# Substitutions in a nanobody against an electron transfer flavoprotein domain protein

The target is an electron transfer flavoprotein alpha/beta-subunit N-terminal domain-containing protein, possibly just one domain of it. Its site runs from a short helix through a loop into a strand.

Target: MELIALLTSNKQTWSQVSGLIKEGEWDNIIVLGTDEAKSFTAEKNFEFIKTDFDQRLVDLKQELQEKLKGKIKGTEVALTIASGNGKEHMALISAILSQPAGIRFTALTKDGIVFL

Starting nanobody: EVQLVESGGGLVQPGGSLTLSCAASGSTFSLYGMAWYRQAPGKKRELVAGIARDGSTYYMDSVKGRFTISRDNAKNSVYLQMNSLRAEDTAVYYCAAHKENDDDSYIQRFYWGQGTLVTVSS

Structure prediction before any mutation:
């Protein structure tokens, strides 16, 4: 199962993403982030892709769909909403569901990783 | 692309000192952030100390003032000086590396060494 995560303007939420990367067993990890997120590191291999989140919803969704093209190999992706806002999540969810792929929401809790 | 080899582990008495070394090869060392991790039996691997490309350092709270991380870019090496060792410092110590990137698209690779055992016991 691939993990897809956003790293946007609220840096306080990035530690939740790094914790999820560390604690989970992911076949592949894709991080979509701002220019500031280039400084993000994690203890596992991941692909970083700069994304312009300051766009209209439809344009953002189209960019995400193009940048994710061919990167989802399974039938389901794990998705966290620990980082990002409502517009960003709506665009990403729509971009993923435009492919033959489902979404499994996931979070890091004090009891470990949960799938919802 | 990066190979990491740790050395300097061993048996030491409480209050003693050890220096761990990590030699890197296969890529341009000066472009990498370096770190030491440790894993005690039955515990999760934890970050002990890190040193960025620019030389800035980080330490976990329990080792501050006792451990010192340093790097020598000319020798492609990173070191962990461990002083005032305690029984709870017993673990396998791992060197780790990641390239510091500023590209718009990249694959971050995180590299691990094989580990060196440190045992603190009477």
């Amino acid at each position: 199962m691939e993990l897809i995560a956003l790293l946007t303007s609220n840096k306080q939420t990035w530690s939740q993403v790094s914790g999820l990367i560390k604690e989970g067993e992911w076949d592949n990890i894709i991080v979509l982030g701002t220019d500031e997120a280039k400084s993000f590191t994690a203890e596992k291999n991941f692909e970083f892709i700069k994304t312009d989140f300051d766009q209209r919803l439809v344009d953002l969704k189209q960019e995400l769909q193009e940048k994710l093209k061919g990167k989802i190999k399974g039938t389901e992706v794990a998705l966290t909403i620990a980082s990002g806002n409502g517009k960003e999540h709506m665009a990403l969810i729509s971009a993923i569901l435009s492919q033959p792929a489902g979404i499994r929401f996931t979070a890091l809790t004090k009891d470990g990783i949960v799938f919802l | 692309e990066v190979q990491l080899v740790e050395s300097g582990g061993g048996l030491v008495q409480p209050g003693g000192s050890l220096t761990l070394s990590c030699a890197a090869s296969g890529s341009t060392f000066s472009l990498y952030g370096m770190a030491w991790y440790r894993q005690a039996p039955g515990k999760k691997r934890e970050l002990v100390a890190g040193i960025a490309r620019d030389g800035s350092t980080y330490y976990m709270d329990s080792v501050k003032g006792r451990f010192t991380i340093s790097r020598d870019n000319a020798k492609n090496s990173v070191y962990l000086q461990m002083n005032s060792l305690r029984a709870e410092d017993t673990a396998v110590y791992y060197c780790a590396a990641h390239k510091e990137n500023d590209d718009d698209s990249y694959i971050q690779r995180f590299y691990w060494g094989q580990g060196t055992l440190v045992t603190v016991s009477s």

The nanobody's third binding loop, CDR3, begins paired backbone to backbone with target Phe46, Phe48 and Lys50. All structures and effects on binding described here are computed predictions, not laboratory measurements.

Each variant is compared with the baseline, the best design so far. Numbering is sequential along each chain, and residues belong to the binder unless labelled as the target's.

## Variant 1: p.Arg109Lys and p.Phe110Leu

Q: In CDR3, Arg109 rests on target Asn45, and Phe110 covers target Ala42, Glu43 and Lys44. How do lysine and leucine compare?

A: The variant ranks lower and is dropped. Lys109 keeps its contact, while Leu110 meets only target Thr41. Reduced coverage of the loop may be responsible.

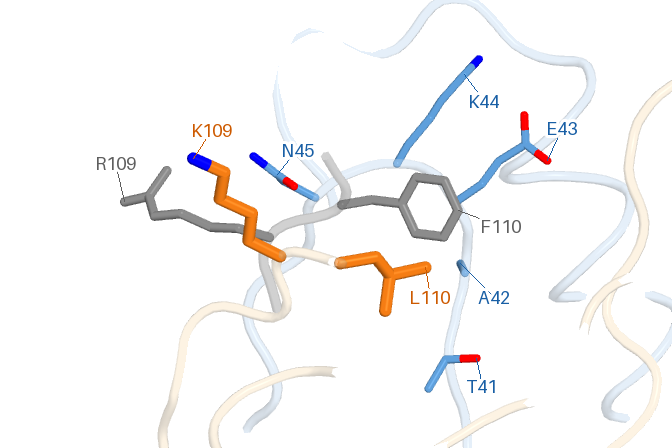
p.Arg109Lys and p.Phe110Leu beside target Thr41 to Asn45, with old side chains gray, new ones orange and target residues blue. These views use one predicted model apiece and draw its polar contacts as dashes; the discussion ignores those that don't recur across predictions.

## Variant 2: p.Asp104Tyr

Q: Asp104 in CDR3 forms a salt bridge with target Lys38 and pairs with target Lys50, but lies near the like-charged target Asp35. What does tyrosine do here?

A: It ranks far lower, with no reliable pose, and is discarded. A bulky, uncharged ring probably fits poorly between these lysines.

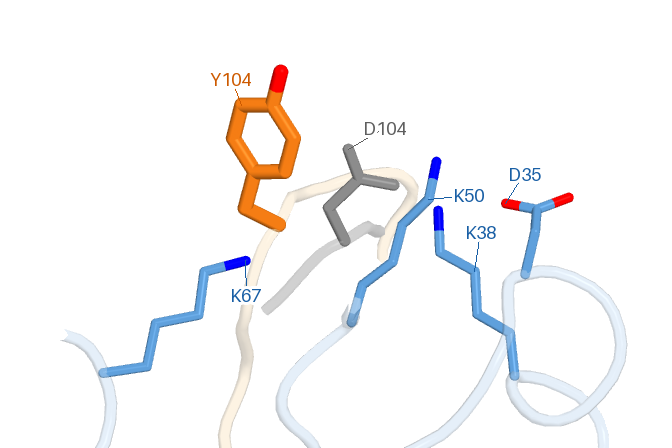
p.Asp104Tyr with target Asp35, Lys38, Lys50 and Lys67.

## Variant 3: p.Phe110Leu

Q: Phe110 covers the target loop, and its backbone hydrogen-bonds to target Asn45. How does leucine fare alone?

A: It ranks lower, so the baseline stands. Leu110 exchanges those contacts for packing on target Thr41, apparently a poor trade. This substitution could account for variant 1 by itself.

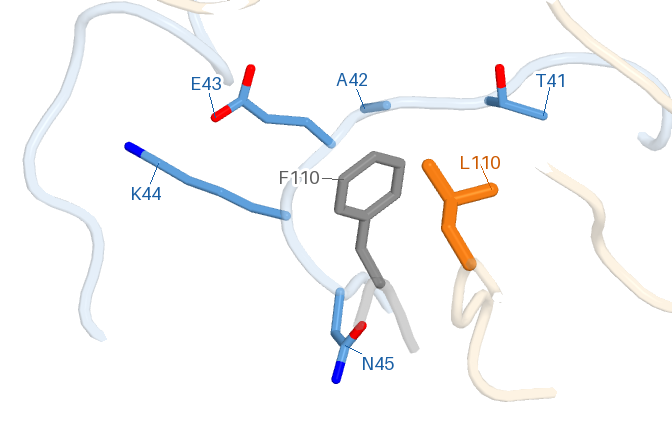
p.Phe110Leu with target Thr41 to Asn45.

## Variant 4: p.Asp104Tyr and p.Arg109Trp

Q: Asp104 engages target Lys38 and Lys50, and Arg109 touches target Asn45. What if both become aromatic?

A: The pair ranks far lower and is set aside. No dependable pose emerges, as with Tyr104 alone, so the tryptophan's effect is unknown.

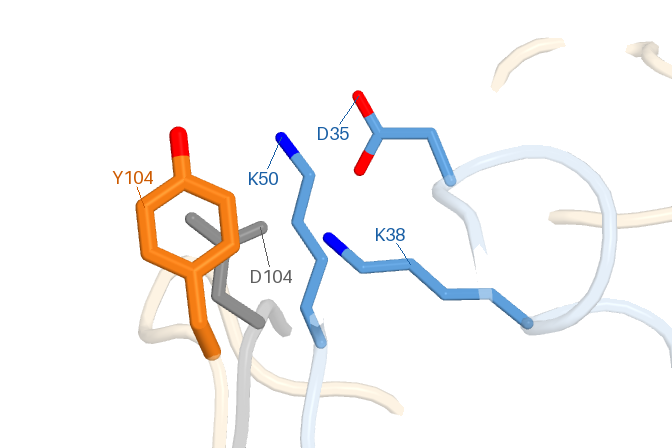
p.Asp104Tyr with target Asp35, Lys38 and Lys50.

## Variant 5: p.Ser105Thr

Q: Ser105 in CDR3 only grazes target Glu47, Phe48 and Ile49. Does an added methyl group matter?

A: The ranking is about the same, and the baseline stays. Thr105 makes equally faint contact, which may be why.

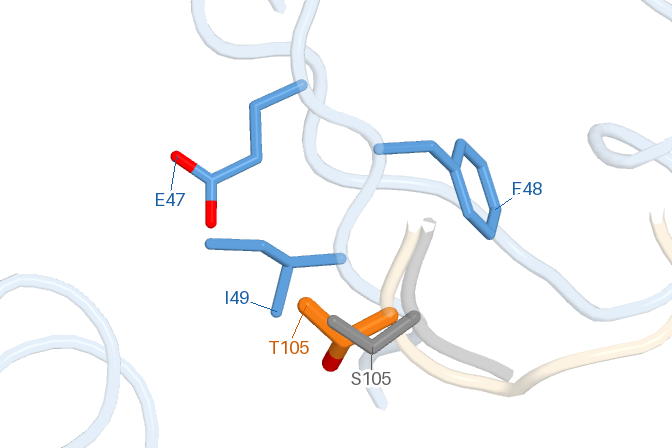
p.Ser105Thr with target Glu47, Phe48 and Ile49.

## Variant 6: p.Asn101Ser and p.Ser105Thr

Q: Asn101 in CDR3 hardly reaches target Lys38, and Ser105 skims the target strand. What follows from serine and threonine together?

A: This variant ranks higher and becomes the baseline. Since Thr105 alone is neutral, Ser101 or the combination seems responsible. The contacts are unchanged and offer no explanation.

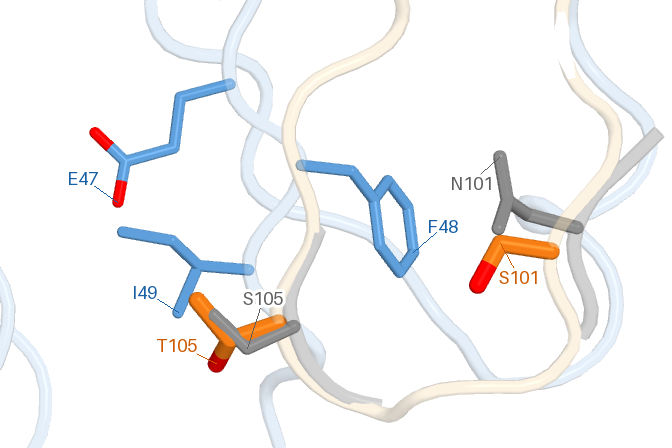
p.Asn101Ser and p.Ser105Thr with target Glu47, Phe48 and Ile49.

## Variant 7: p.Phe110Asn

Q: Phe110 lies against target Ala42, Glu43 and Lys44. How does a small amide compare with the ring?

A: Asparagine ranks higher and is carried forward. The pose shifts, and both Asn110 and framework Tyr37 hydrogen-bond to target Thr41 and the backbone of target Ala42, while Asp104 loses its salt bridge. Leucine also gives Tyr37 those bonds, so the advantage plausibly comes from the amide's own bonding to this polar loop.

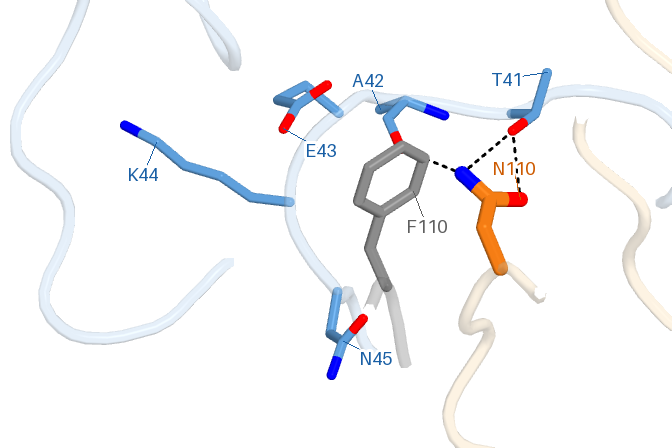
p.Phe110Asn with target Thr41 to Asn45.

## Variant 8: p.His98Arg and p.Gln108Arg

Q: In CDR3, His98 bonds to the target backbone at Lys38 and Ser39, and Gln108 does so at target Phe40 and Phe46. What happens with two arginines?

A: The design ranks far lower, cannot be placed reliably and is dropped. Long, charged side chains may not fit so near the target backbone, though neither is tested alone.

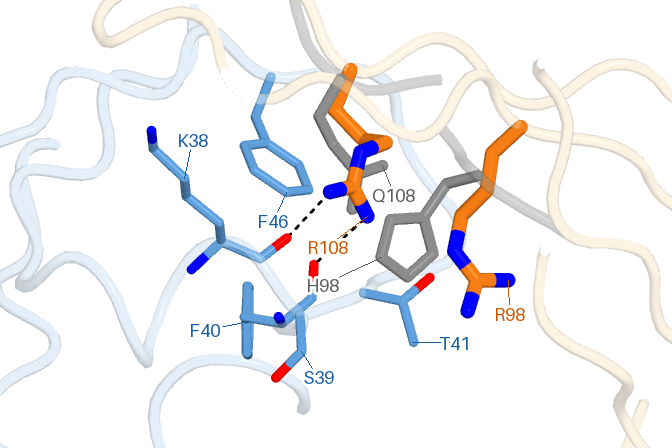
p.His98Arg and p.Gln108Arg with target Lys38 to Thr41 and Phe46.

## Variant 9: p.Ser56Asp and p.Thr57Pro

Q: In CDR2, Ser56 hydrogen-bonds to target Lys11, a helix residue that Thr57 just brushes. What do aspartate and proline bring?

A: Together they rank higher, giving a new baseline. Asp56 forms a salt bridge with target Lys11 despite nearby target Glu36, and the Pro57 backbone bonds to the same lysine. Framework Asp61 also reaches target Ser15. Charge pairing and a stiffer loop may both contribute.

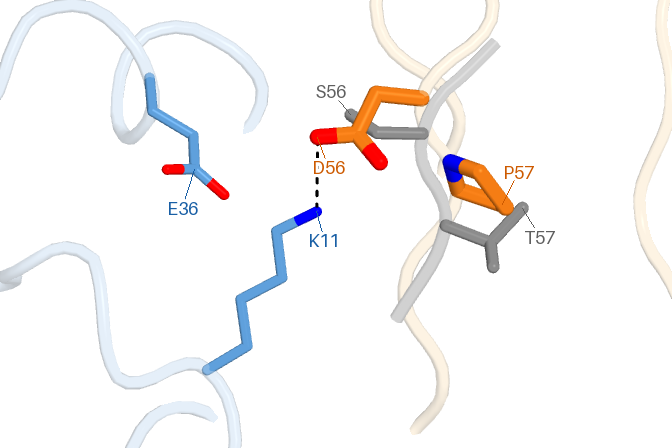
p.Ser56Asp and p.Thr57Pro with target Lys11 and Glu36.

## Variant 10: p.Thr105Ser and p.Ile107Thr

Q: Thr105 and Ile107 both lean on target Glu47. How do smaller, more polar residues fare?

A: They rank about level and are not adopted. Ser105 gains a hydrogen bond to that glutamate while Thr107 nearly loses contact, so the effects may cancel.

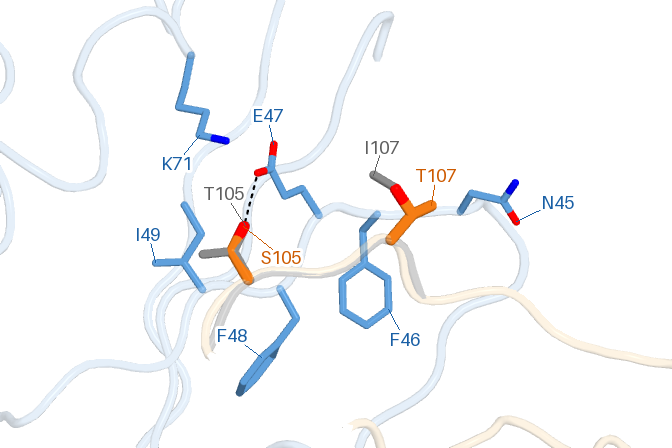
p.Thr105Ser and p.Ile107Thr with target Asn45 to Ile49 and Lys71.

## Variant 11: p.Tyr58Val and p.Arg109Ile

Q: Tyr58 in CDR2 nestles among target Lys11, Trp14, Ser39 and Phe40 and bonds to the target backbone. Arg109 grazes target Asn45. What do branched aliphatic residues do?

A: The variant ranks far lower and is discarded. Ile109 packs against target Asn45, but Val58 holds no lasting contact. Valine probably lacks the reach and hydroxyl that this spot between helices favors.

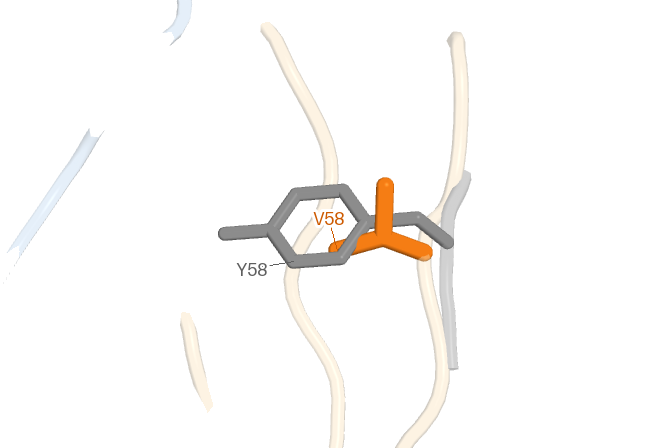
p.Tyr58Val, with the old binder overlaid on the new pose and no target residue near enough to draw.

## Variant 12: p.Pro57Ser and p.His98Asn

Q: Pro57 bonds to target Lys11. His98 bonds to the backbone of target Lys38 and rests on target Ser39 and Thr41. How do serine and asparagine compare?

A: They rank far lower, leaving the baseline in place. Both lose the hydrogen bond and scarcely meet the target, suggesting a looser fit for two loops at once.

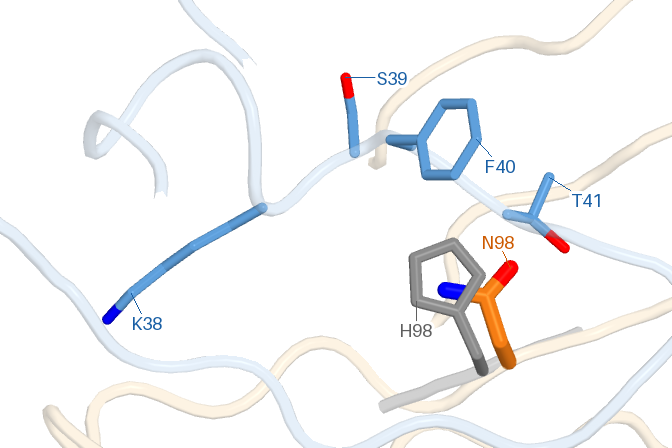
p.His98Asn with target Lys38 to Thr41.

## Variant 13: p.Ala52Thr and p.Asp104Met

Q: Ala52 in CDR2 skims target Ser39, and Asp104 pairs with target Lys50. What comes of enlarging both?

A: The result ranks far lower and is not kept. Met104 preserves the pairing and Thr52 presses on target Ser39, but Asp56 and Pro57 lose their bonds to target Lys11, and new like-charge pairs appear. Either displacement of CDR2 or loss of the acid could be the cause.

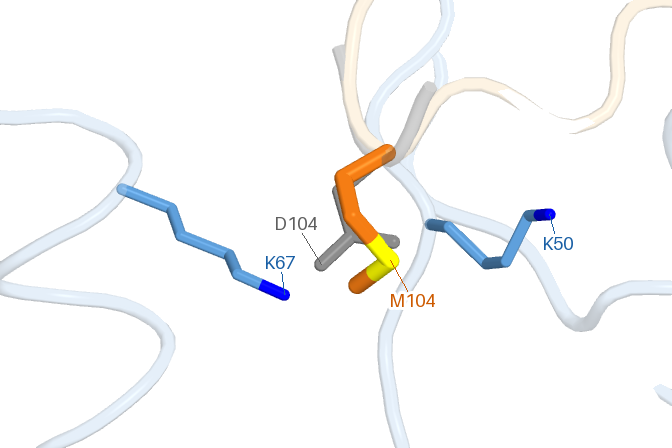
p.Asp104Met with target Lys50 and Lys67.

## Variant 14: p.Pro57Glu and p.Gln108Leu

Q: Pro57 bonds to target Lys11, and Gln108 lies against target Thr41 and Phe46. What do glutamate and leucine change?

A: This pair ranks far lower and is dropped. Glu57 forms no salt bridge with the lysine, and Leu108 keeps only target Phe46. Framework Arg45 also loses its salt bridge with target Glu43. Either substitution might disturb the fit.

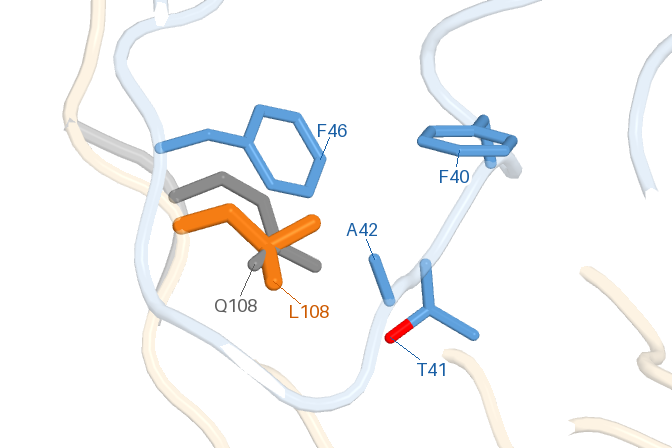
p.Gln108Leu with target Phe40, Thr41, Ala42 and Phe46.

## Variant 15: p.Asp56Ser and p.Tyr106Asn

Q: Asp56 pairs its charge with target Lys11, while Tyr106 in CDR3 packs against target Lys38 and Phe48. How do small neutral residues fare?

A: The baseline holds, as they rank far lower. Ser56 loses the salt bridge, and Asn106 retains only backbone pairing with target Phe48. That pairing apparently cannot make up for the lost side-chain contacts.

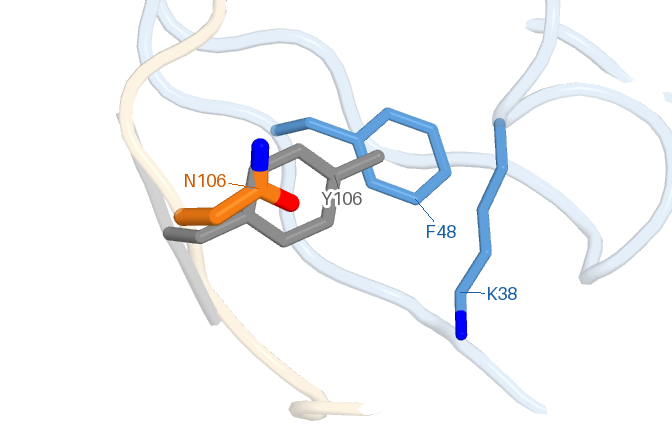
p.Tyr106Asn with target Lys38 and Phe48.

## Variant 16: p.His98Asn and p.Thr105Ser

Q: His98 contacts target Lys38, Ser39 and Thr41, and Thr105 touches target Glu47. What if both shrink?

A: The ranking hardly moves, and the baseline is retained. Asn98 packs against target Thr41, and Ser105 hydrogen-bonds to target Glu47. Tolerance of Asn98 here points to p.Pro57Ser, alone or in combination, as the likelier problem in variant 12.

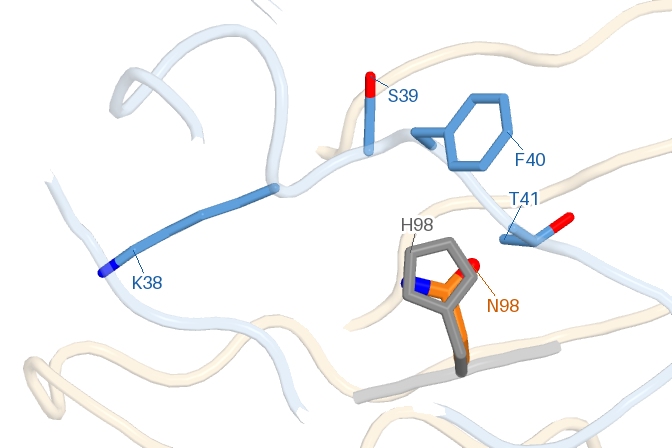
p.His98Asn with target Lys38 to Thr41.

## Variant 17: p.Asp102Glu and p.Asn110Tyr

Q: Asp102 in CDR3 brushes target Lys38, and Asn110 bonds to the backbone of target Ala42. What do larger side chains do?

A: They rank far lower and are discarded. The Glu102 backbone bonds to target Lys38, and Tyr110 covers the loop as phenylalanine does. Position 110 and Tyr37 both lose their bonds to target Ala42, making the ring the likelier cause, though it is not isolated.

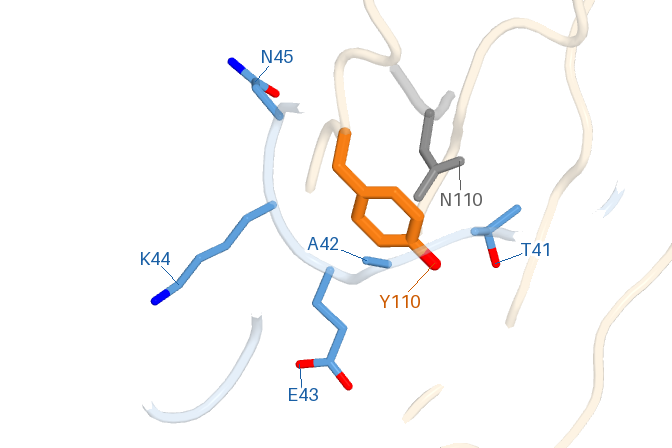
p.Asn110Tyr with target Thr41 to Asn45.

## The final design

Variant 9 is the best overall, carrying p.Ser56Asp, p.Thr57Pro, p.Asn101Ser, p.Ser105Thr and p.Phe110Asn. It ranks far higher than the start, and its interface is predicted with confidence.

Final nanobody: EVQLVESGGGLVQPGGSLTLSCAASGSTFSLYGMAWYRQAPGKKRELVAGIARDGDPYYMDSVKGRFTISRDNAKNSVYLQMNSLRAEDTAVYYCAAHKESDDDTYIQRNYWGQGTLVTVSS

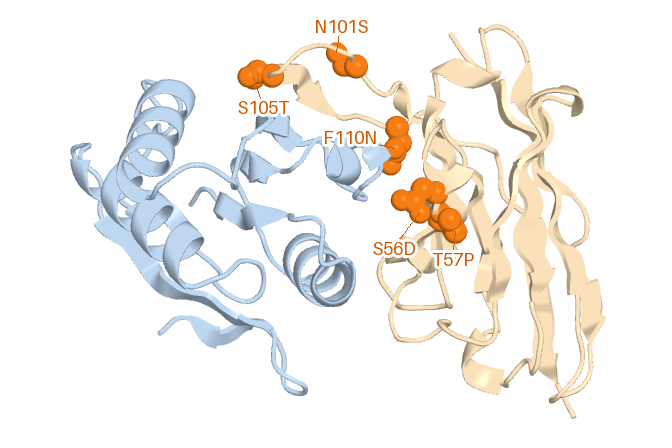
The final complex, with the target pale blue, the binder pale orange and the substituted side chains as orange spheres.

## What this target wants from a binder

The predictions favor a CDR3 that pairs with the target strand through positions 104, 106 and 108. Backbone pairing alone appears insufficient: the best design has a short acid, an aromatic ring and an amide there, respectively. At 110, beside the target loop, a small hydrogen-bonding residue is preferred to leucine or a ring.

In CDR2, the models favor an acid at 56 and proline at 57 facing target Lys11, with tyrosine at 58 reaching target Trp14 and Phe40. Framework Tyr37, Arg45 and Glu46 add polar contacts but are never varied. Serine seems helpful at 101, position 105 accepts serine or threonine, and 98 can tolerate asparagine.

The predictions argue against tyrosine at 104. On evidence from paired substitutions only, they also disfavor arginines at 98 and 108, threonine at 52 with methionine at 104, replacing Pro57, and shrinking Tyr58 or Tyr106.